The target was the YorD domain-containing protein of Bacillus bacteriophage SP-beta.

Target sequence (residues cited without a prefix): MKWIYKYDGKFNYLPGEEIEIEEEADIPKGYTDVRPQDGLYNGKYNEEKRAWYESATQAYIDSLQPKPLPPSEIDLLKHQNADLLQQLAESEKRVEEQSKTISELIMLLNEKEVI

Starting antibody Fv (heavy chain H: and light chain L:, each numbered sequentially): VH: QVQLQQSDAELVKPGASVKISCKASGYTYTDPYMHWVKQKPEQGLEWIGYIRLSNGDTKYNEKFKGKATLTADKSSSTAYMQLNSLTSEDSAVYFCKMISPIYWGQGTTLTVSS VL: DIVMTQSQKFMSTSLGNRVSVTCKASQNVDDVLAWFQQKPGQSPKTLIYSATLRHSGVPDRFTGSGSGTDFTLTINNVQSEDLAEYFCQQSKNDPQTFGGGTKLEIK

Predicted structure:
Amino acid sequence: MKWIYKYDGKFNYLPGEEIEIEEEADIPKGYTDVRPQDGLYNGKYNEEKRAWYESATQAYIDSLQPKPLPPSEIDLLKHQNADLLQQLAESEKRVEEQSKTISELIMLLNEKEVI
Amino acid sequence: QVQLQQSDAELVKPGASVKISCKASGYTYTDPYMHWVKQKPEQGLEWIGYIRLSNGDTKYNEKFKGKATLTADKSSSTAYMQLNSLTSEDSAVYFCKMISPIYWGQGTTLTVSS
Amino acid sequence: DIVMTQSQKFMSTSLGNRVSVTCKASQNVDDVLAWFQQKPGQSPKTLIYSATLRHSGVPDRFTGSGSGTDFTLTINNVQSEDLAEYFCQQSKNDPQTFGGGTKLEIK
């Protein structure tokens, strides 16, 4: 027994229309034994290549941006900690750069005997 | 918008069983497959298997046959994974995942402690 | 089983740089490969599917390339929020398998 996957007259995948047939049975018109790959938004079947491809545009895909799940308290705290650690690292780099700039200015003023 | 909501963290003793749930919501159509993935620190990610929500058909990674049992309730769009004969090796975070398109649940932490 | 190898466990870069994370399959997986981002304590987020296609809401600075056995995730103009672990997954053959991950640090 094997699963076969249905597509319509425009070759669009029809999920939930899969049927099981004998391994050696002829595949009916409008079906394929090629499994659609993971991740497809709007799968289309190419009969010549015997392959599924993505027919959704990137604009359509981007319009489907998922709404975040409500985080657990622990998830929220972990997210906040990661953000704070990144902010701290950036602030420490900025302070180090400012300190170097100040040191260079002091050295330049020293060279000109101003200070 | 698609959401996969998993059941809460579990703390259990060795030899017990646990049943983790994954409820799908926000679809205008049914994703036919729900996958399960195990994640241990430093050991990475392992695919456990899948269940087809429409009819309950399953496929398992041989490593997890006898350990995991996948079931589904189509009317509530909820998949379940039961883990049996728990040992410390089963302590991990378990994820459910849909594949058309790919969405992950938030994870369920299982701790097996004597 | 198909072994997915990410040879670089750790990478460091600076903001604005370009980095490339590699993934090698032990057998041909065609384009049936996904890339995920995972931050500490969070579930994975899908970046790329079918080797090269961006998932919903993923910035275009993330690009995937390759087919067959050699795959690359490229992050252009690295941002501070890109601090994460990145891993690949093949789903061409069962059992589906994952790469070991690459941790990206931002200097």

All structures and outcomes reported here were computed predictions, and none was measured in a laboratory.

## Round 1: H:Y103D/L:Y49N

H:Y103D/L:Y49N ranked lower than the starting design, which remained the incumbent. The substitutions replaced tyrosines in CDR-H3 and the light-chain framework with smaller polar residues. Neither design could be placed reliably on the target, so contacts offered no explanation.

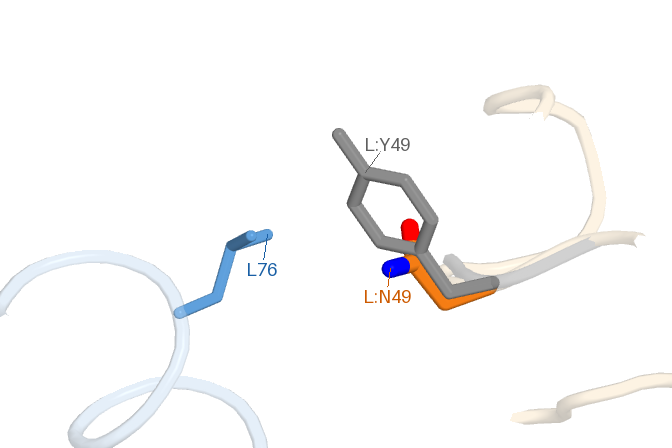
L:Y49N near target L76, with the old binder laid onto the new pose; in the close-ups, old side chains are gray, new ones orange and target residues blue. Here and below, any dashes link polar atoms that lie close in one sampled model; the text goes by what most predictions agree on, which may be fewer bonds.

## Round 2: H:P101G/L:S56F

The predicted effect of H:P101G/L:S56F was negative, and the starting design was retained. Glycine removed a backbone constraint from CDR-H3, while phenylalanine put a large nonpolar ring in place of a small hydroxyl in CDR-L2. The binding mode was still uncertain, and neither substitution could be singled out.

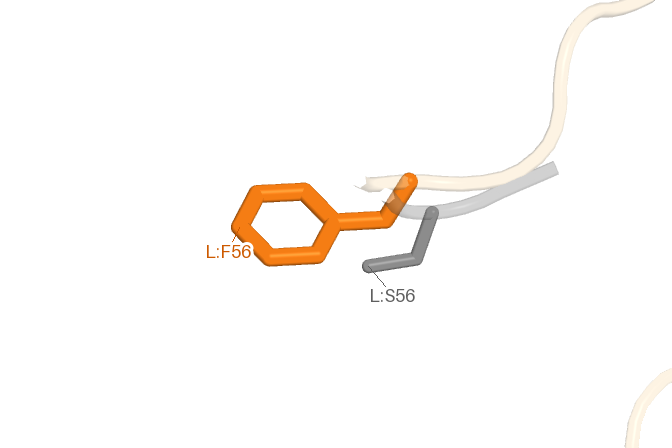
L:S56F, with the old binder laid onto the new pose and no target residue close enough to draw.

## Round 3: H:D31N/H:I99S

With H:D31N/H:I99S the modelled interface improved, and the variant became the incumbent. A defined pose emerged where there had been none. In CDR-H3, H:S99 rested against D38 and formed a backbone-to-backbone hydrogen bond with G39, both in a target loop. H:N31, in CDR-H1, had no consistent partner. A small serine may have let the two backbones approach more closely than branched isoleucine allowed, although this round alone could not separate the substitutions.

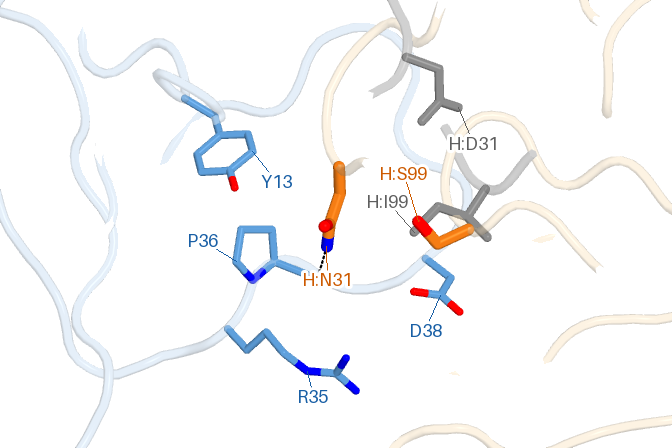
H:I99S and H:D31N with target Y13, R35, P36 and D38.

## Round 4: H:N31D

The reversion H:N31D was predicted to be harmless but brought no gain, so H:N31 stayed. Unlike the asparagine, the aspartate lay against P15, but it also brought a negative charge near E18, and these effects may have cancelled. Because this variant differed from the start only by H:I99S, it pointed to the serine as the main source of the previous improvement.

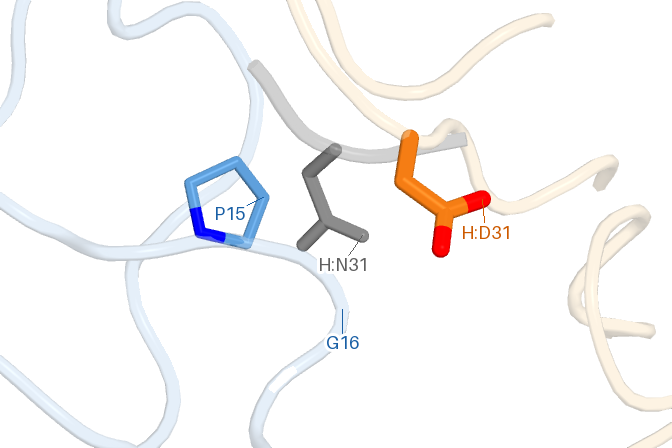
H:N31D with target P15 and G16, the old binder laid onto the new pose.

## Round 5: H:Y50F

H:Y50F ranked level with the incumbent and was not adopted. In CDR-H2, the tyrosine had only grazed R35, whereas phenylalanine packed against it. R35 also gained a salt bridge with L:D94, but now lay near the like charge of H:K59. Attraction and repulsion around this arginine may have roughly balanced.

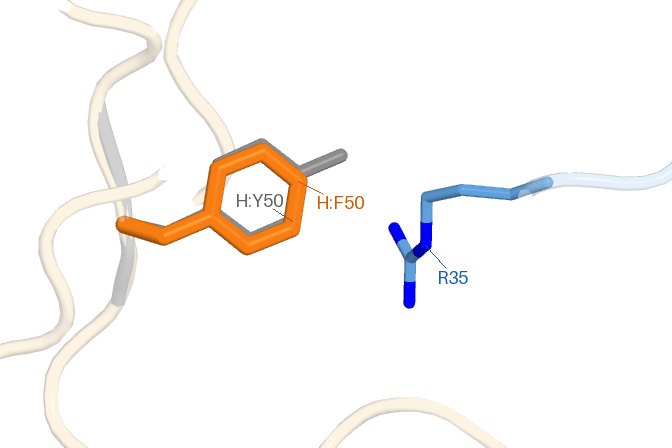
H:Y50F with target R35, the old binder laid onto the new pose.

## Round 6: H:T30K/H:R52Y

The calculation was indifferent to H:T30K/H:R52Y, and the incumbent stood. In CDR-H1, lysine brushed P15 just as threonine had. In CDR-H2, H:R52 had been in marginal contact with W3, Y5 and E18, while H:Y52 packed against E18 and hydrogen-bonded to it and to the G16 backbone. The new bonds brought no net benefit, possibly because a positive charge near E18 was given up.

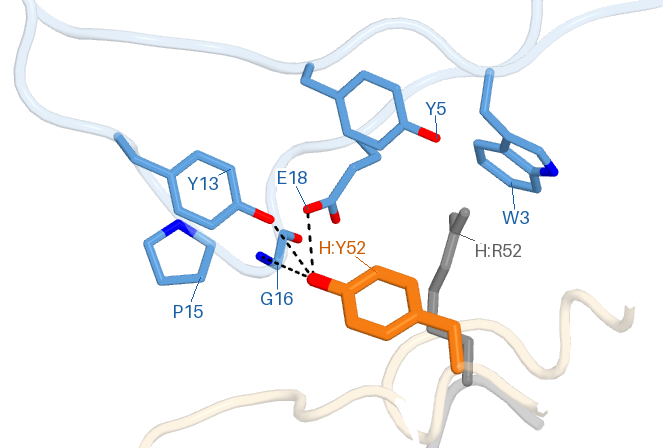
H:R52Y with target W3, Y5, Y13, P15, G16 and E18.

## Round 7: H:N31S/H:S99D

H:N31S/H:S99D was disfavored by the calculation and discarded. Neither side chain at H:31 engaged the target consistently. H:D99 kept the backbone bond to G39 and added a salt bridge with R35, but its carboxylate sat close to that of D38. The hydrogen bond from H:H35 to D38 was lost, as was the packing of H:Y33 against R35. New contacts from L:Y49 to E54 and from L:G57 to D62 did not compensate. Repulsion at D38 was the likeliest cause, although the aspartate was not tested alone.

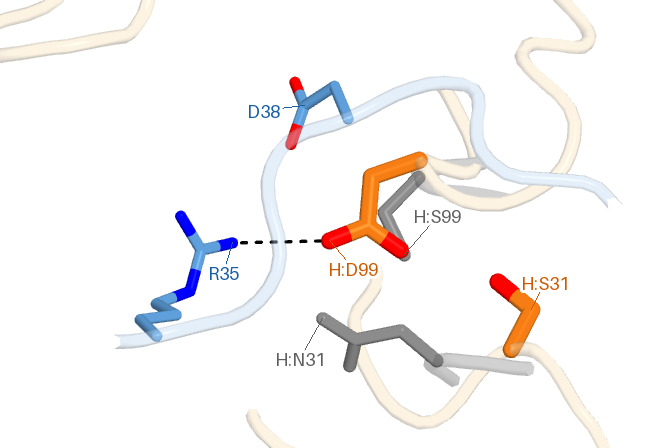
H:S99D and H:N31S with target R35 and D38, the old binder laid onto the new pose.

## Round 8: L:S50F/L:S91G

The modelled interface deteriorated with L:S50F/L:S91G, which was not carried forward. In the incumbent, L:S50 of CDR-L2 lightly contacted Q37 and L40, and L:S91 of CDR-L3 just reached R35. The variant had no dependable pose. Phenylalanine may have crowded the target loop, or glycine may have loosened CDR-L3; the two could not be distinguished.

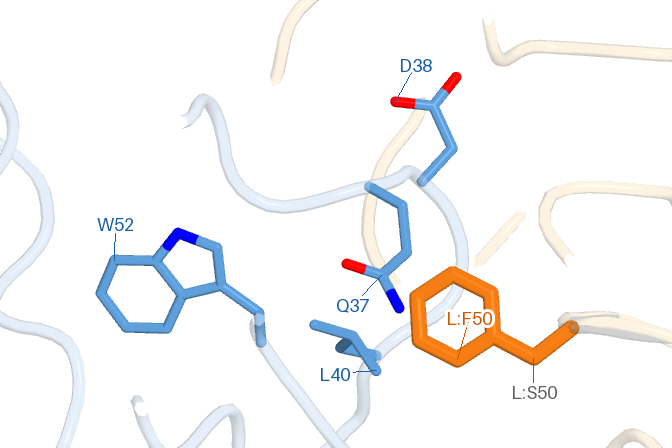
L:S50F with target Q37, D38, L40 and W52, the variant laid onto the earlier design's pose.

## Round 9: H:T30I

H:T30I left the ranking essentially unchanged, and threonine was kept. The faint contact with P15 disappeared, and isoleucine found no steady partner. Hydrogen bonds appeared elsewhere, from H:Y29 to the Y41 backbone and from the L:G57 backbone to D62, without net effect. Together with round 6, this suggested that H:30 was a tolerant, peripheral position.

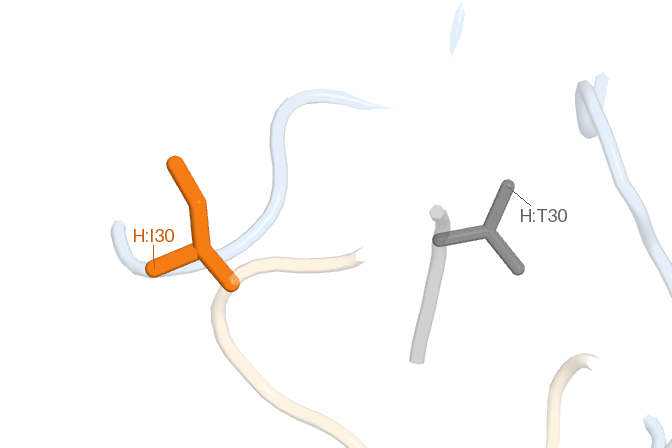
H:T30I, with the old binder laid onto the new pose and no target residue within drawing range.

## Round 10: L:Y49W

L:Y49W was predicted to be harmful and was rejected. Although a framework residue, L:Y49 lay against G39, L40 and Y41 and hydrogen-bonded to E54 on a target strand. With tryptophan, the pose could no longer be assigned with confidence. Tyrosine appeared to suit this site by pairing a flat ring for the loop with a hydroxyl for the glutamate, while the bulkier indole lacked that hydroxyl. The asparagine of round 1 had also ranked lower, though alongside another substitution and without a defined pose.

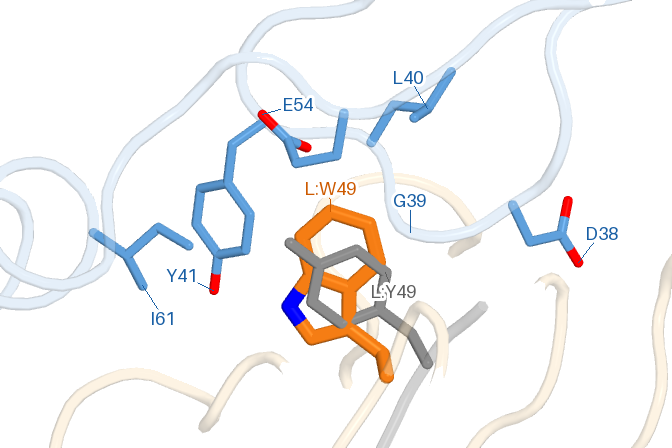
L:Y49W with target D38, G39, L40, Y41, E54 and I61.

## Round 11: H:Y50F/H:D57N

H:Y50F/H:D57N ranked higher and replaced the incumbent. The pose shifted, and H:F50 packed against W3 and R35, where tyrosine had merely skimmed R35. Also in CDR-H2, H:N57 kept the aspartate's packing against W3 but exchanged a hydrogen bond to W3 for one to E18. H:R52 settled against P15 and G16, and H:N55 bonded to the G16 backbone, while H:Y33 lost its packing against R35.

Since H:Y50F alone had been neutral, the gain probably required H:D57N, by itself or in combination. Replacing a carboxylate with an amide that can donate a hydrogen bond plausibly allowed CDR-H2 to approach the acidic E18.

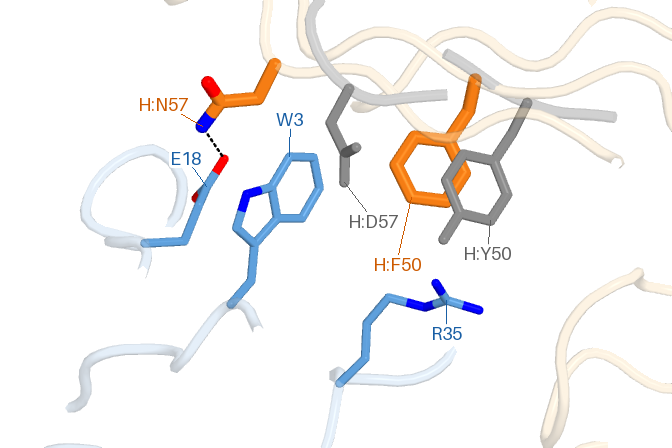
H:D57N and H:Y50F with target W3, E18 and R35.

## Round 12: L:V32I

L:V32I made no appreciable difference to the prediction, and valine was retained. Both side chains at this CDR-L1 position rested against Q37. The site apparently had room for the extra carbon but offered it no new partner.

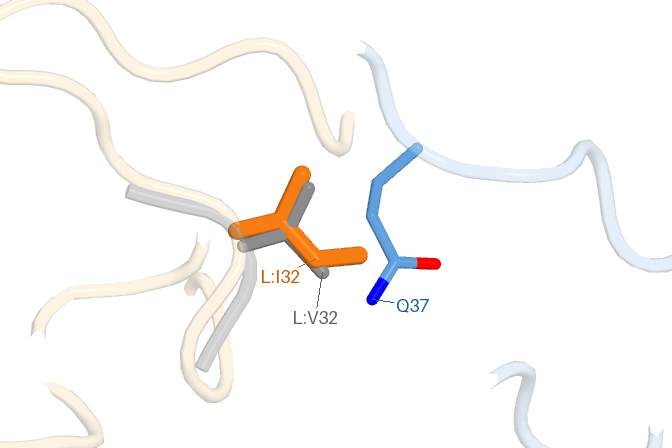
L:V32I with target Q37.

## Round 13: H:K59Y

For H:K59Y the predicted effect was negative, so the lysine remained. The substitution removed a CDR-H2 positive charge from beside R35, and the tyrosine packed against W3 and hydrogen-bonded to W3 and Y5. H:S100 also gained a bond to the L40 backbone. These changes all looked favorable and did not account for the outcome, a reminder that more contacts need not mean a better design.

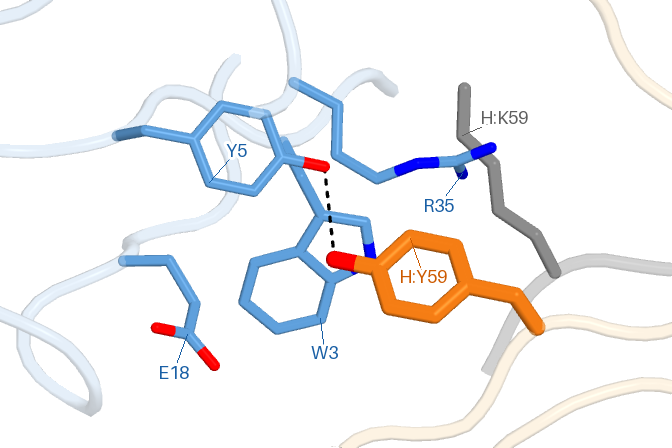
H:K59Y with target W3, Y5, E18 and R35.

## Round 14: H:Y33F

H:Y33F was favored by the calculation and became the new incumbent. In CDR-H1, the tyrosine had made only glancing contacts with W3, Y5, Y13, E18 and R35, and phenylalanine kept all but the one with W3. The pose shifted, with H:Q1 no longer packing against P66, nor H:Y29 against L64. The contacts did not explain the gain directly. One possibility was that the hydroxyl had occupied the interface without a good hydrogen-bonding partner, so that removing it let the surfaces settle.

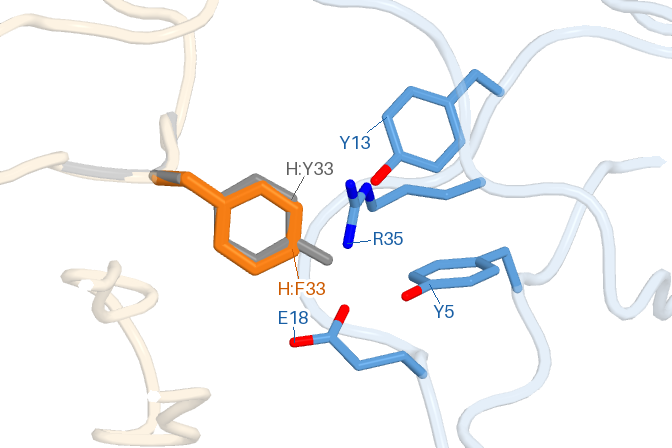
H:Y33F with target Y5, Y13, E18 and R35, the old binder laid onto the new pose.

## Round 15: H:F50Y/H:N55T

H:F50Y/H:N55T ranked below the incumbent and was dropped. In CDR-H2, H:N55 had hydrogen-bonded to both E18 and the G16 backbone, whereas threonine only brushed G16. At H:50, packing against R35 gave way to slight contact with Y5 and R35. H:K59 was no longer close to R35, but this did not rescue the variant. Because the tyrosine–phenylalanine exchange had been neutral in round 5, loss of the asparagine's bonds was the more likely cause, although that comparison came from an earlier background.

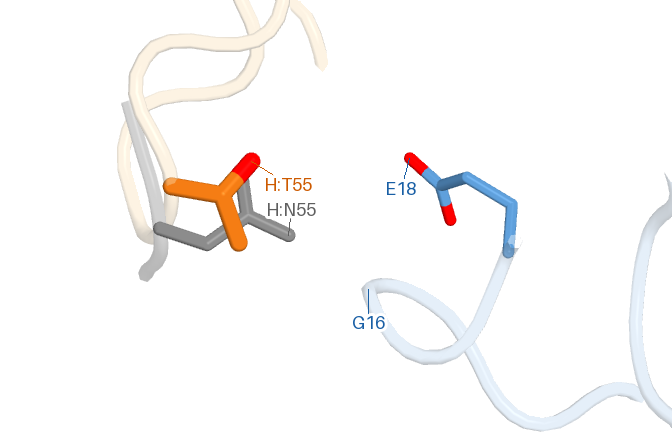
H:N55T with target G16 and E18.

## Round 16: H:S100I

H:S100I was predicted to be neither helpful nor harmful, and the incumbent was unchanged. This CDR-H3 position traded a hydrogen bond to the G39 backbone for packing against Y13. As the pose shifted, H:F33 and H:F50 came to rest against W3 and H:S99 against D38, and H:K59 was no longer near R35. The added packing seemed only to make up for the lost polar contact.

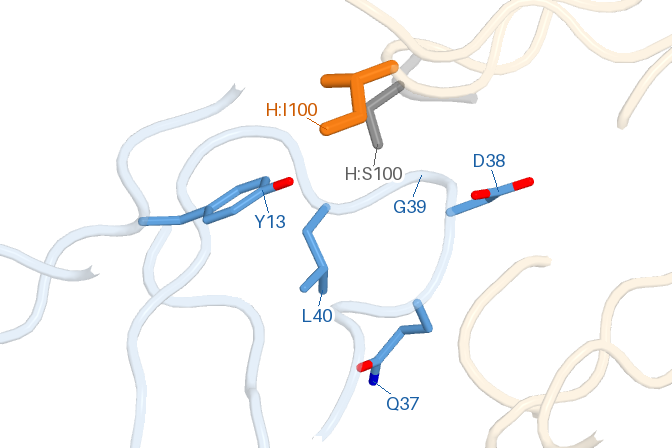
H:S100I with target Y13, Q37, D38, G39 and L40.

## Round 17: H:S100I/L:L53F

The calculation disfavored H:S100I/L:L53F, and neither substitution was kept. H:I100 again lacked the serine's bond to G39, and this time only grazed G39 and L40. In CDR-L2, phenylalanine lay against E54 as leucine had. H:S99 gained packing against D38, but the hydrogen bond from L:H55 to Y41 disappeared. Since H:S100I alone had been neutral, the result implicated L:L53F, at least in this combination. The larger ring may have disturbed the seating of CDR-L2.

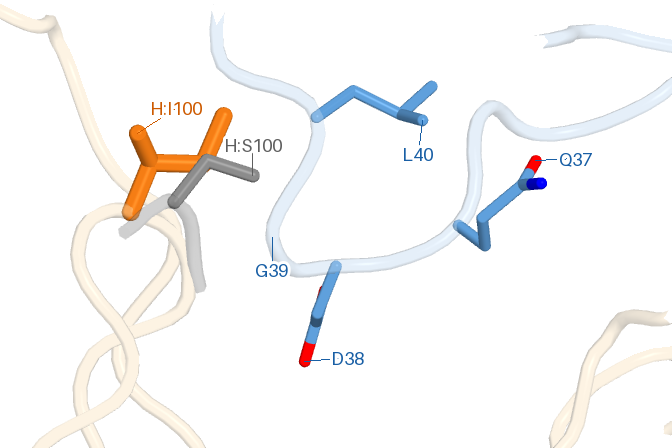
H:S100I with target Q37, D38, G39 and L40.

## The final design and the target's preferences

The best design was that of round 14, carrying H:D31N/H:Y33F/H:Y50F/H:D57N/H:I99S. It ranked far higher than the start, and its interface was predicted with moderate confidence.

Final sequence: VH: QVQLQQSDAELVKPGASVKISCKASGYTYTNPFMHWVKQKPEQGLEWIGFIRLSNGNTKYNEKFKGKATLTADKSSSTAYMQLNSLTSEDSAVYFCKMSSPIYWGQGTTLTVSS VL: DIVMTQSQKFMSTSLGNRVSVTCKASQNVDDVLAWFQQKPGQSPKTLIYSATLRHSGVPDRFTGSGSGTDFTLTINNVQSEDLAEYFCQQSKNDPQTFGGGTKLEIK

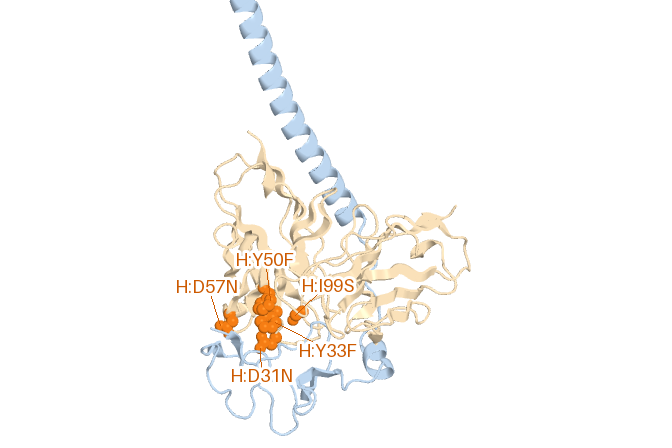
The whole final complex, with the target in pale blue, the binder in pale orange and side chains that differ from the start as orange spheres.

The target loop from R35 to Y41 carried the core of the modelled interface. D38 formed a salt bridge with H:K97 and a hydrogen bond with H:H35, and G39 bonded to H:S99 and H:S100. H:F50 and L:D94 met R35, and L:V32 and L:S50 met Q37. The predictions favored small, uncharged serine at H:99 over isoleucine, and disfavored the variant that placed an acid there beside D38.

At the patch formed by W3, Y13, P15, G16 and E18, the predictions favored hydrogen-bond donors: asparagines at H:55 and H:57, alongside H:R52 in a salt bridge with E18. They preferred phenylalanine to tyrosine at H:33 and accepted it at H:50, but disfavored tyrosine in place of H:K59.

On the light chain, the predictions favored keeping L:Y49 between the loop and E54, with L:H55 and L:S56 bonding to Y41. Every variant that introduced a bulkier aromatic at L:49, L:50, L:53 or L:56 ranked lower, although only L:Y49W was tested alone. Overall, the predictions favored compact side chains, well-partnered polar groups and no added negative charge near D38 or E18.